How does a small helical protein cover a greasy surface that has charges around its edges? It must fit nonpolar side chains against phenylalanines, leucines and isoleucines while leaving charged groups with water or a partner. That is the problem posed by this site on a DUF7768 domain-containing protein from Oscillospiraceae. Every structure here is a prediction, and every verdict on binding is computed from those models rather than measured.

The target: MYRNQEGYADPTAGNAIENVLKEQEKNKFMGKNQEILSRPKIYIISNHSGSKTENISMAIKCCQYAIAKGKIPVAPHLLYPRILNDGDPEERKLGIIFGVSLMDFCNEVWFFGNNLSSSAKTQLQEAKLRGKPIRYFEWR

The starting design, a three-helix minibinder of 65 residues: SESLFDLLENIDDPETEEKLFKEIKELMYEALDYADEGNTEDAQQAILKILTITTFIIIKKAKKQ

Predicted starting complex, target first:
């Protein structure tokens, strides 16, 4: 007795195979990194008045603090200056769009700083619009 | 050439970090193209890849001090 209901040729079967291949690629990627990606994600806002090097160092310390608390830090503003040209209006828009897009995947937003800059205020407003819990930390 | 999985496995290599930066920017444009086509699923997958890459780079930087 032969069973072959699932071997039936169908134009949608090509699409189904393609979806399986995309899912297998996703599963391999997630499987190798799943432990890290399964922990709660925190969007990091760091507001420090200083040199570029000092601001980068302080942002890294904020990420270190989140890691010590068992969280995964998400800090696109630490990386995007290495990737995007702020002098190019199109690339500035990319940074804003994909900064906010990453916030959607975060459980909370943590703000580190003593004063609210206009950039920090804008990011906190986006967090409030998304219903994200916000925690406030001071530098001293 | 190298797959995203291979790049992440070798994330400590400085050349790998630069390749990952280029990949992030390409993923941003891919996400926009998918969104313009109404392909929400593939757009979200591109954003998830951006999240994963940036997260691993940040963790690496946080460990190096």
């Amino acid at each position: 007795m032969y069973r072959n209901q699932e071997g039936y040729a169908d134009p949608t079967a090509g699409n189904a195979i393609e979806n399986v291949l995309k899912e297998q690629e996703k599963n391999k990627f997630m499987g190798k990194n799943q432990e890290i990606l399964s922990r709660p994600k925190i969007y990091i806002i760091s507001n420090h008045s200083g040199s570029k090097t000092e601001n980068i160092s302080m942002a890294i310390k904020c990420c270190q603090y989140a890691i010590a608390k068992g969280k995964i830090p998400v800090a696109p503003h630490l990386l995007y200056p290495r990737i995007l040209n702020d002098g190019d209006p199109e690339e500035r828009k990319l940074g804003i769009i994909f900064g906010v897009s990453l916030m959607d995947f975060c459980n909370e937003v943590w703000f580190f700083g003593n004063n609210l800059s206009s950039s920090a205020k804008t990011q906190l407003q986006e967090a409030k619009l998304r219903g994200k819990p916000i925690r406030y930390f001071e530098w001293r | 050439s190298e797959s995203l999985f291979d790049l992440l496995e070798n994330i400590d290599d400085p050349e790998t970090e630069e390749k990952l930066f280029k990949e992030i920017k390409e993923l941003m444009y891919e996400a926009l193209d998918y969104a313009d086509e109404g392909n929400t699923e593939d757009a979200q997958q591109a954003i998830l890849k951006i999240l994963t890459i940036t997260t691993f780079i940040i963790i690496k930087k946080a460990k190096k001090q």

Binder residues go by position, while names such as F98 always belong to the target. Each variant is made from, and compared with, the incumbent, the best design so far.

Q: In helix 2, M at position 28 lies against Y80, L84 and F98. In helix 3, I at position 47 meets F98, S101 and F105. What follows from M to V at position 28 and I to W at position 47?

A: The variant ranks worse. Tryptophan adds I97, but valine only grazes L94 and F98. Lost reach may be the cost, though the bulky tryptophan could also contribute.

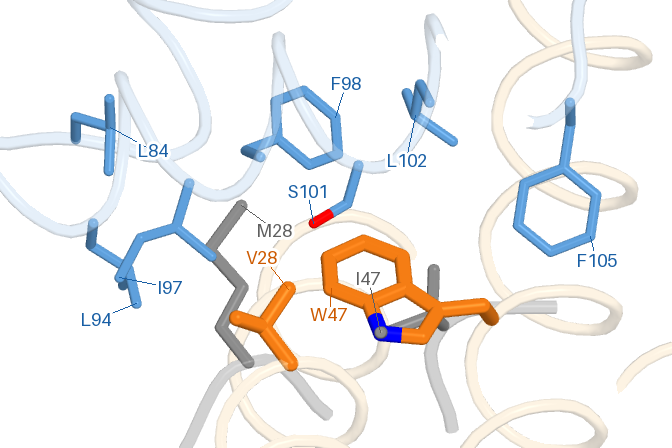
I to W at position 47 and M to V at position 28 near F98 and F105, with old side chains gray, new ones orange and target residues blue. In every panel, a dashed line is a polar contact in that particular model; the text counts only contacts that most of the models share.

Q: The glutamate at position 18 just brushes R82. Suppose we combine E to R at position 18 with M to G at position 28?

A: This ranks far worse. Arginine finds no steady partner, glycine gives up methionine's contacts, and positions 31 and 32 lose F98. Glycine probably leaves a hollow and may loosen the helix.

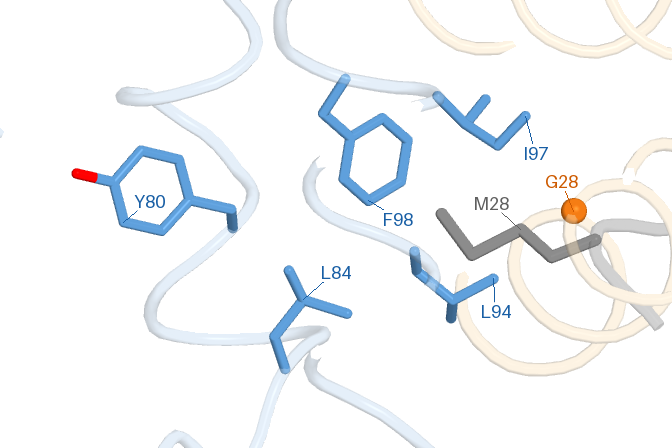
M to G at position 28, with Y80, L84 and F98.

Q: In helix 1, position 5 rests on E25 and F29; in helix 2, position 29 touches L94. How about F to L at position 5, M to L at position 28 and Y to K at position 29?

A: Together they rank far worse. Positions 5 and 29 keep their partners, but leucine at position 28 retains only F98, which positions 31, 32 and 47 lose. A branched chain may fit here less well than flexible methionine.

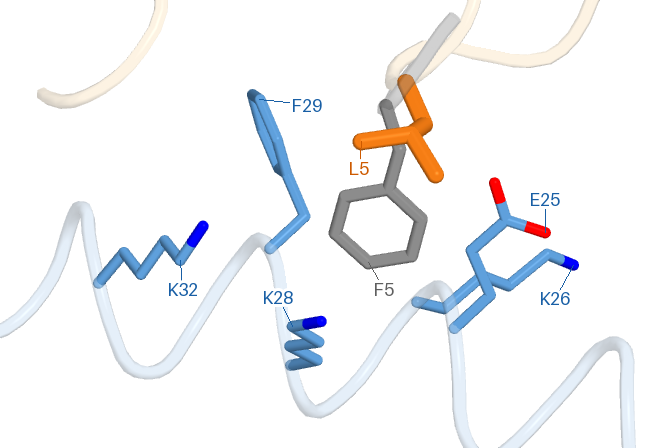
F to L at position 5, with E25, K26 and F29.

Q: Position 62 makes a backbone hydrogen bond to Q64. What comes of A to S at position 62, alongside F to R at position 5 and M to L at position 28?

A: The ranking is far worse, and the binder shifts on the target. The hydrogen bond survives, arginine keeps F29, and leucine reaches L84 and F98 but misses Y80. Position 32 loses F98 and position 50 loses L102, suggesting disturbed nonpolar packing.

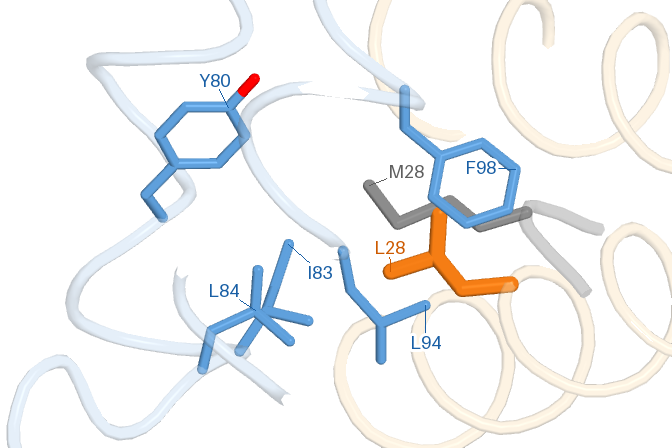
M to L at position 28, with Y80, L84 and F98.

Q: Position 8 leans on F29, and position 31 on F98. Where do L to F at position 8, M to K at position 28 and A to V at position 31 leave us?

A: With a variant that ranks far worse. The prediction cannot place it reliably, so its contacts cannot be read. Burying lysine's charge is a plausible cause, as is crowding by the other replacements.

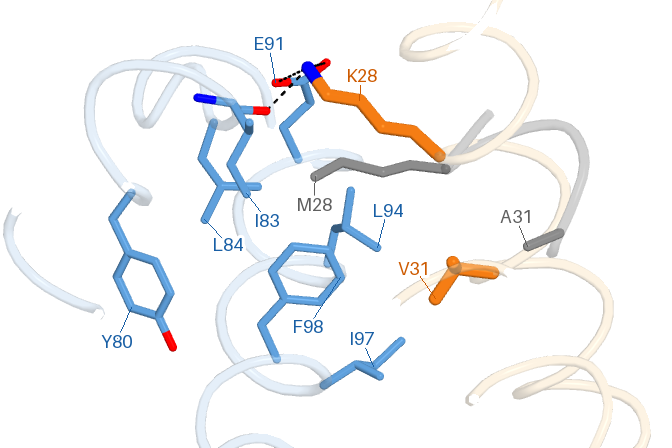
M to K at position 28 and A to V at position 31, with L84, L94 and F98.

Q: In helix 3, position 56 covers N33, I36 and L37, while lysine at position 61 touches L79 near the similarly positive R82. What do F to M at position 56 and K to M at position 61 do?

A: The ranking hardly moves, and the incumbent stays. Position 56 now meets only K32, and position 61 meets L78. Relief from repulsion might offset lost aromatic packing, or both effects might be small.

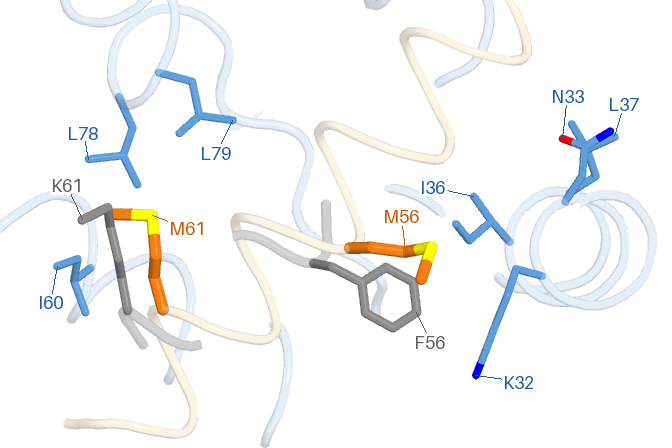
F to M at position 56 and K to M at position 61, with K32, I36 and L78.

Q: Position 4 touches F29, and position 59 skims I36, I67 and I72. What of L to F at position 4, M to F at position 28 and I to M at position 59?

A: The combination ranks far worse. Position 59 settles against the residues it skimmed, but position 4 loses steady contact, and the ring at position 28 trades Y80 and L84 for L94 and I97. Being hydrophobic seems insufficient without the matching shape.

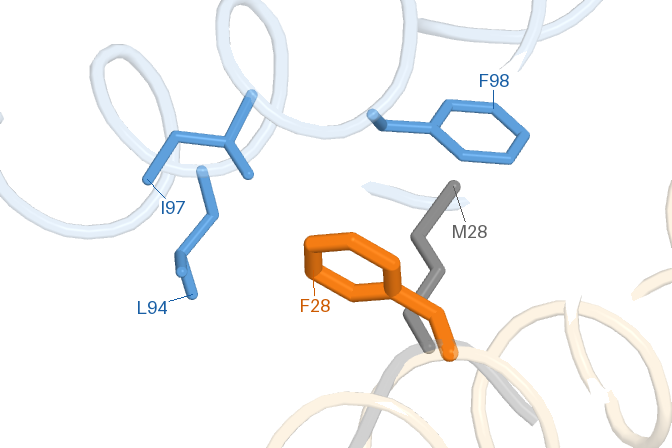
M to F at position 28 near L94, I97 and F98, with the old binder laid onto the new pose.

Q: Lysine at position 25 lies along I83 and L84 and forms a salt bridge with E91; position 32 contacts F98. How do K to R at position 25 and L to F at position 32 fare?

A: They rank far worse. Arginine preserves the salt bridge but loses L84, and phenylalanine leaves F98 for L94 and I97. Either loss could matter, although both replacements look conservative.

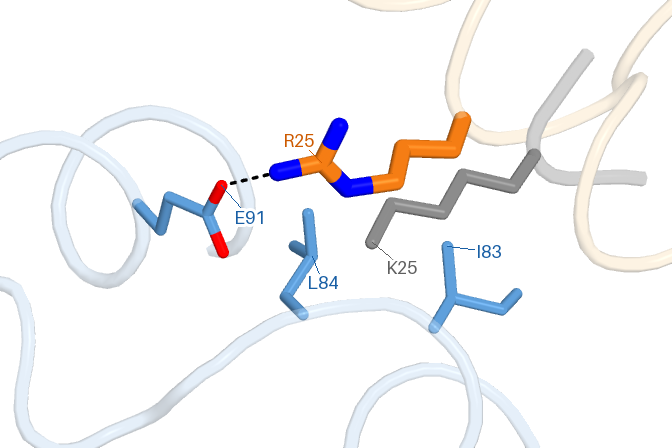
K to R at position 25, with I83, L84 and E91.

Q: Position 17 has only a glancing contact with R82. What if E to Q at position 17 accompanies F to N at position 5, beside E25 and F29?

A: The variant ranks about level and is not kept. Asparagine still reaches F29, while glutamine has no stable contact. The ring at position 5 appears dispensable in this setting.

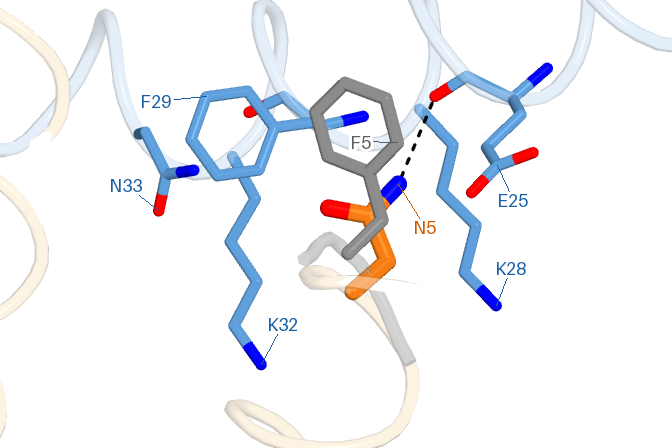
F to N at position 5, with E25 and F29.

Q: Position 21 sits against R82 and I83, position 54 touches L79, and the terminal position 65 grazes Q64. What happens with F to L at position 21, T to H at position 54 and Q to N at position 65?

A: This variant ranks better and becomes the incumbent. Histidine keeps L79, adds V74 and A75, and hydrogen bonds to the A75 backbone. Leucine retains R82 and I83, and asparagine finds I60. Satisfying a backbone polar group amid nonpolar packing is an attractive explanation, but histidine's share is not isolated.

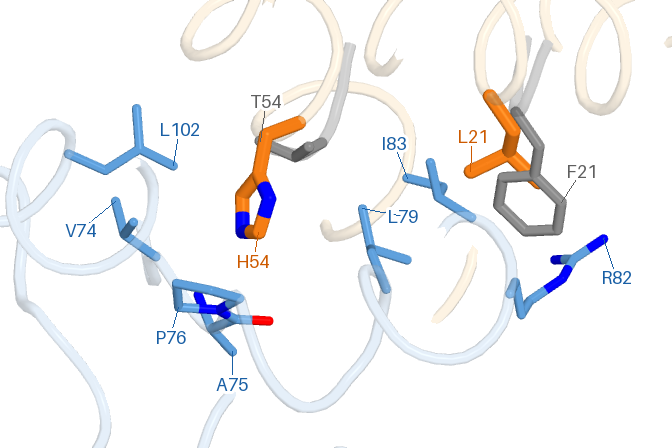
T to H at position 54 and F to L at position 21, with A75, L79, R82 and I83.

Q: In this incumbent, position 17 forms a salt bridge with R82, and position 32 still meets F98. What do you expect from E to D at position 17 and L to E at position 32?

A: The pair ranks far worse. The shorter aspartate loses the bridge, and glutamate scarcely reaches L94 and F98. A charge beside that greasy patch is probably costly, and the broken bridge may add to the penalty.

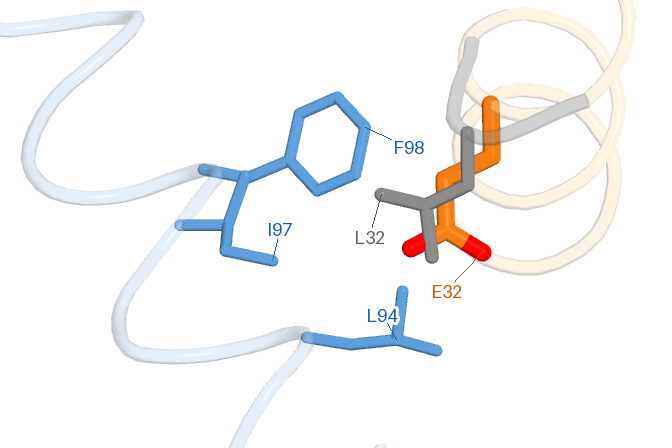
L to E at position 32, with L94, I97 and F98.

Q: Position 56 now covers F29, N33 and L37; position 58 nestles among C63, P73, L78 and L79; position 65 touches I60. How about F to W at position 56, I to F at position 58 and N to T at position 65?

A: Against the incumbent, this ranks far worse. Tryptophan adds I36, phenylalanine exchanges L79 for A75, and threonine lets go of I60. These contacts do not readily explain so large a drop, though the bigger rings may strain the fit.

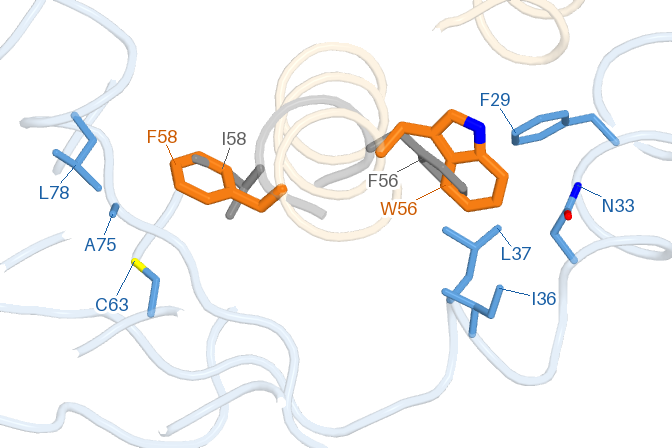
I to F at position 58 and F to W at position 56, with F29, I36, C63 and L78.

Q: Position 5 currently meets K26, F29 and M30, and the lysine at position 61 remains on L79 near R82. What results from F to Y at position 5 with K to M at position 61?

A: It ranks better, and both replacements are carried forward. Tyrosine adds E25, while methionine moves to L78 and removes the like-charge pairing. That methionine also appears in an earlier variant that ranks level, so the gain may come from tyrosine, from keeping phenylalanine at position 56 alongside methionine, or both.

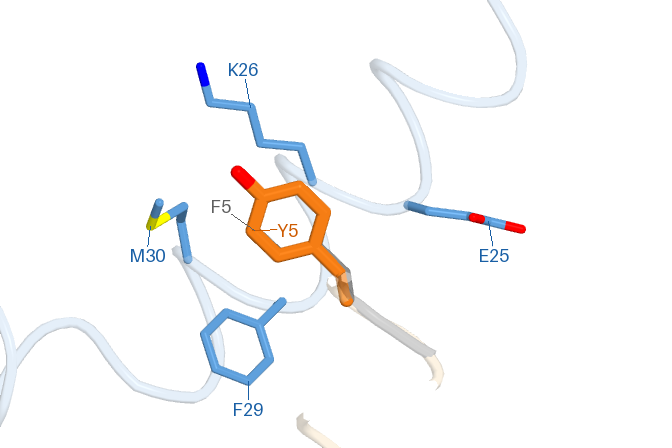
F to Y at position 5, with E25, K26, F29 and M30.

Q: Aspartate at position 6 sits near the equally negative E25, and leucine at position 32 lies on F98. What about D to E at position 6 and L to V at position 32?

A: The result ranks worse. Glutamate makes no lasting contact and valine still touches F98, so the contacts offer no clear cause. Valine's shorter reach and weaker preference for helices are possibilities.

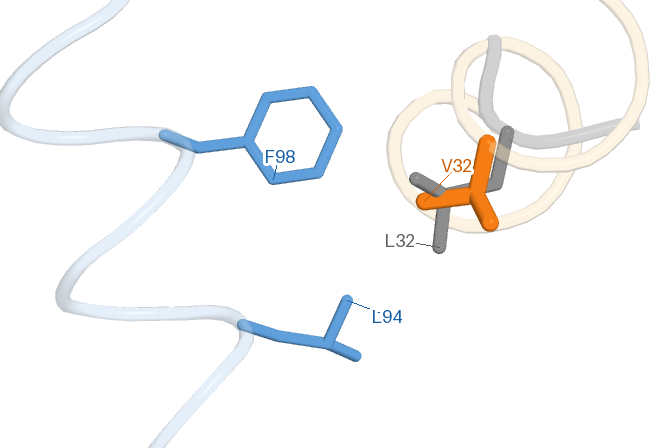
L to V at position 32, with L94 and F98.

Q: Position 6 neighbors E25, position 9 touches F29 and pairs with K32, and position 62 hydrogen bonds to Q64. Where do D to Q at position 6, E to A at position 9 and A to V at position 62 land?

A: Roughly even with the incumbent, which stays. Glutamine rests against E25, and valine meets C63, Q64 and I67, but the K32 salt bridge and the Q64 hydrogen bond disappear. Gains and losses may cancel.

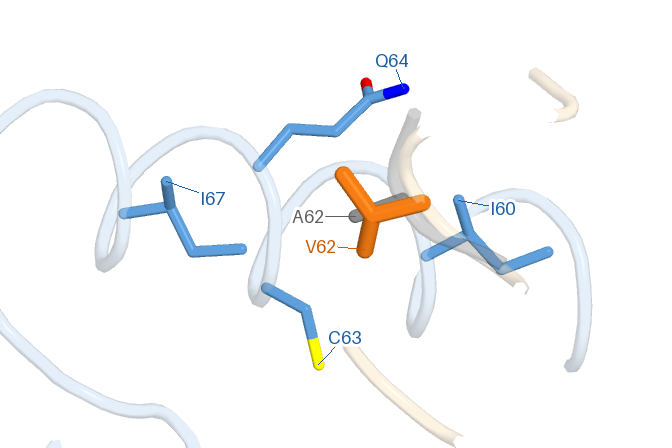
A to V at position 62, with C63, Q64 and I67.

Q: Position 5 spans E25, K26, F29 and M30; position 25 touches I83 and L84 and pairs with E91; position 51 meets K41, L102 and F105. What follows Y to F at position 5, K to M at position 25 and L to V at position 51?

A: This set ranks worse. Phenylalanine loses E25, methionine touches E91 but cannot form a salt bridge, and valine keeps leucine's partners. The missing polar groups are plausible causes, though the smaller valine may contribute.

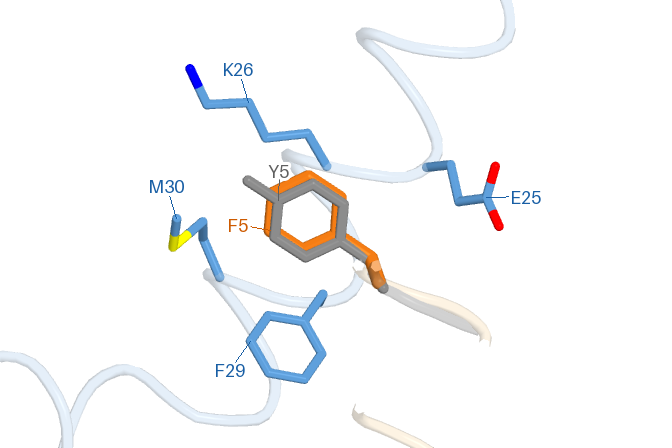
Y to F at position 5, with E25, K26, F29 and M30.

The best design overall ranks better than the start and has a confidently predicted interface. It carries F to Y at position 5, F to L at position 21, T to H at position 54, K to M at position 61 and Q to N at position 65.

Its sequence: SESLYDLLENIDDPETEEKLLKEIKELMYEALDYADEGNTEDAQQAILKILTIHTFIIIKMAKKN

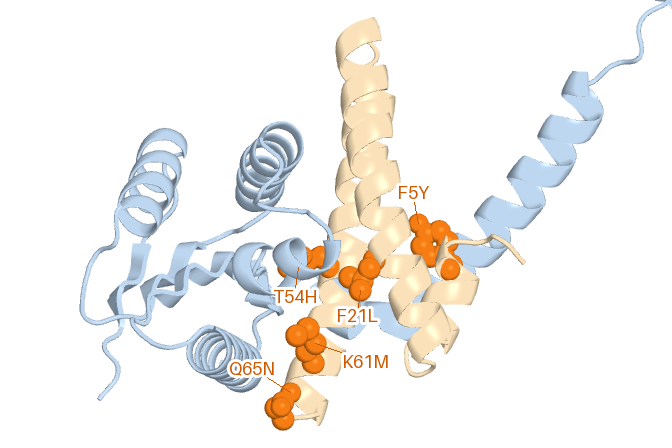
The final complex, with the target pale blue, the binder pale orange and side chains that differ from the start as orange spheres.

So what does this target want? The predictions favor a closely fitted nonpolar face around F98, L102 and F105, supplied by binder positions 28, 31, 32, 47, 48, 50 and 51. Methionine at position 28 and leucine at position 32 stand out: every variant replacing either ranks worse, although each also carries other replacements. Beside them, the favored lysine at position 25 offers both a nonpolar stem and a charge for E91.

Along helix 3, the favored combination has histidine at position 54 bonding to the A75 backbone, phenylalanine at position 56, isoleucine at position 58 and uncharged methionine at position 61. Helix 1 covers F29, with tyrosine at position 5 in the best design, and seems more tolerant of change. The predictions argue against shrinking, reshaping or charging the helix 2 side chains that face F98, and counsel caution about enlarging positions 56 and 58 together.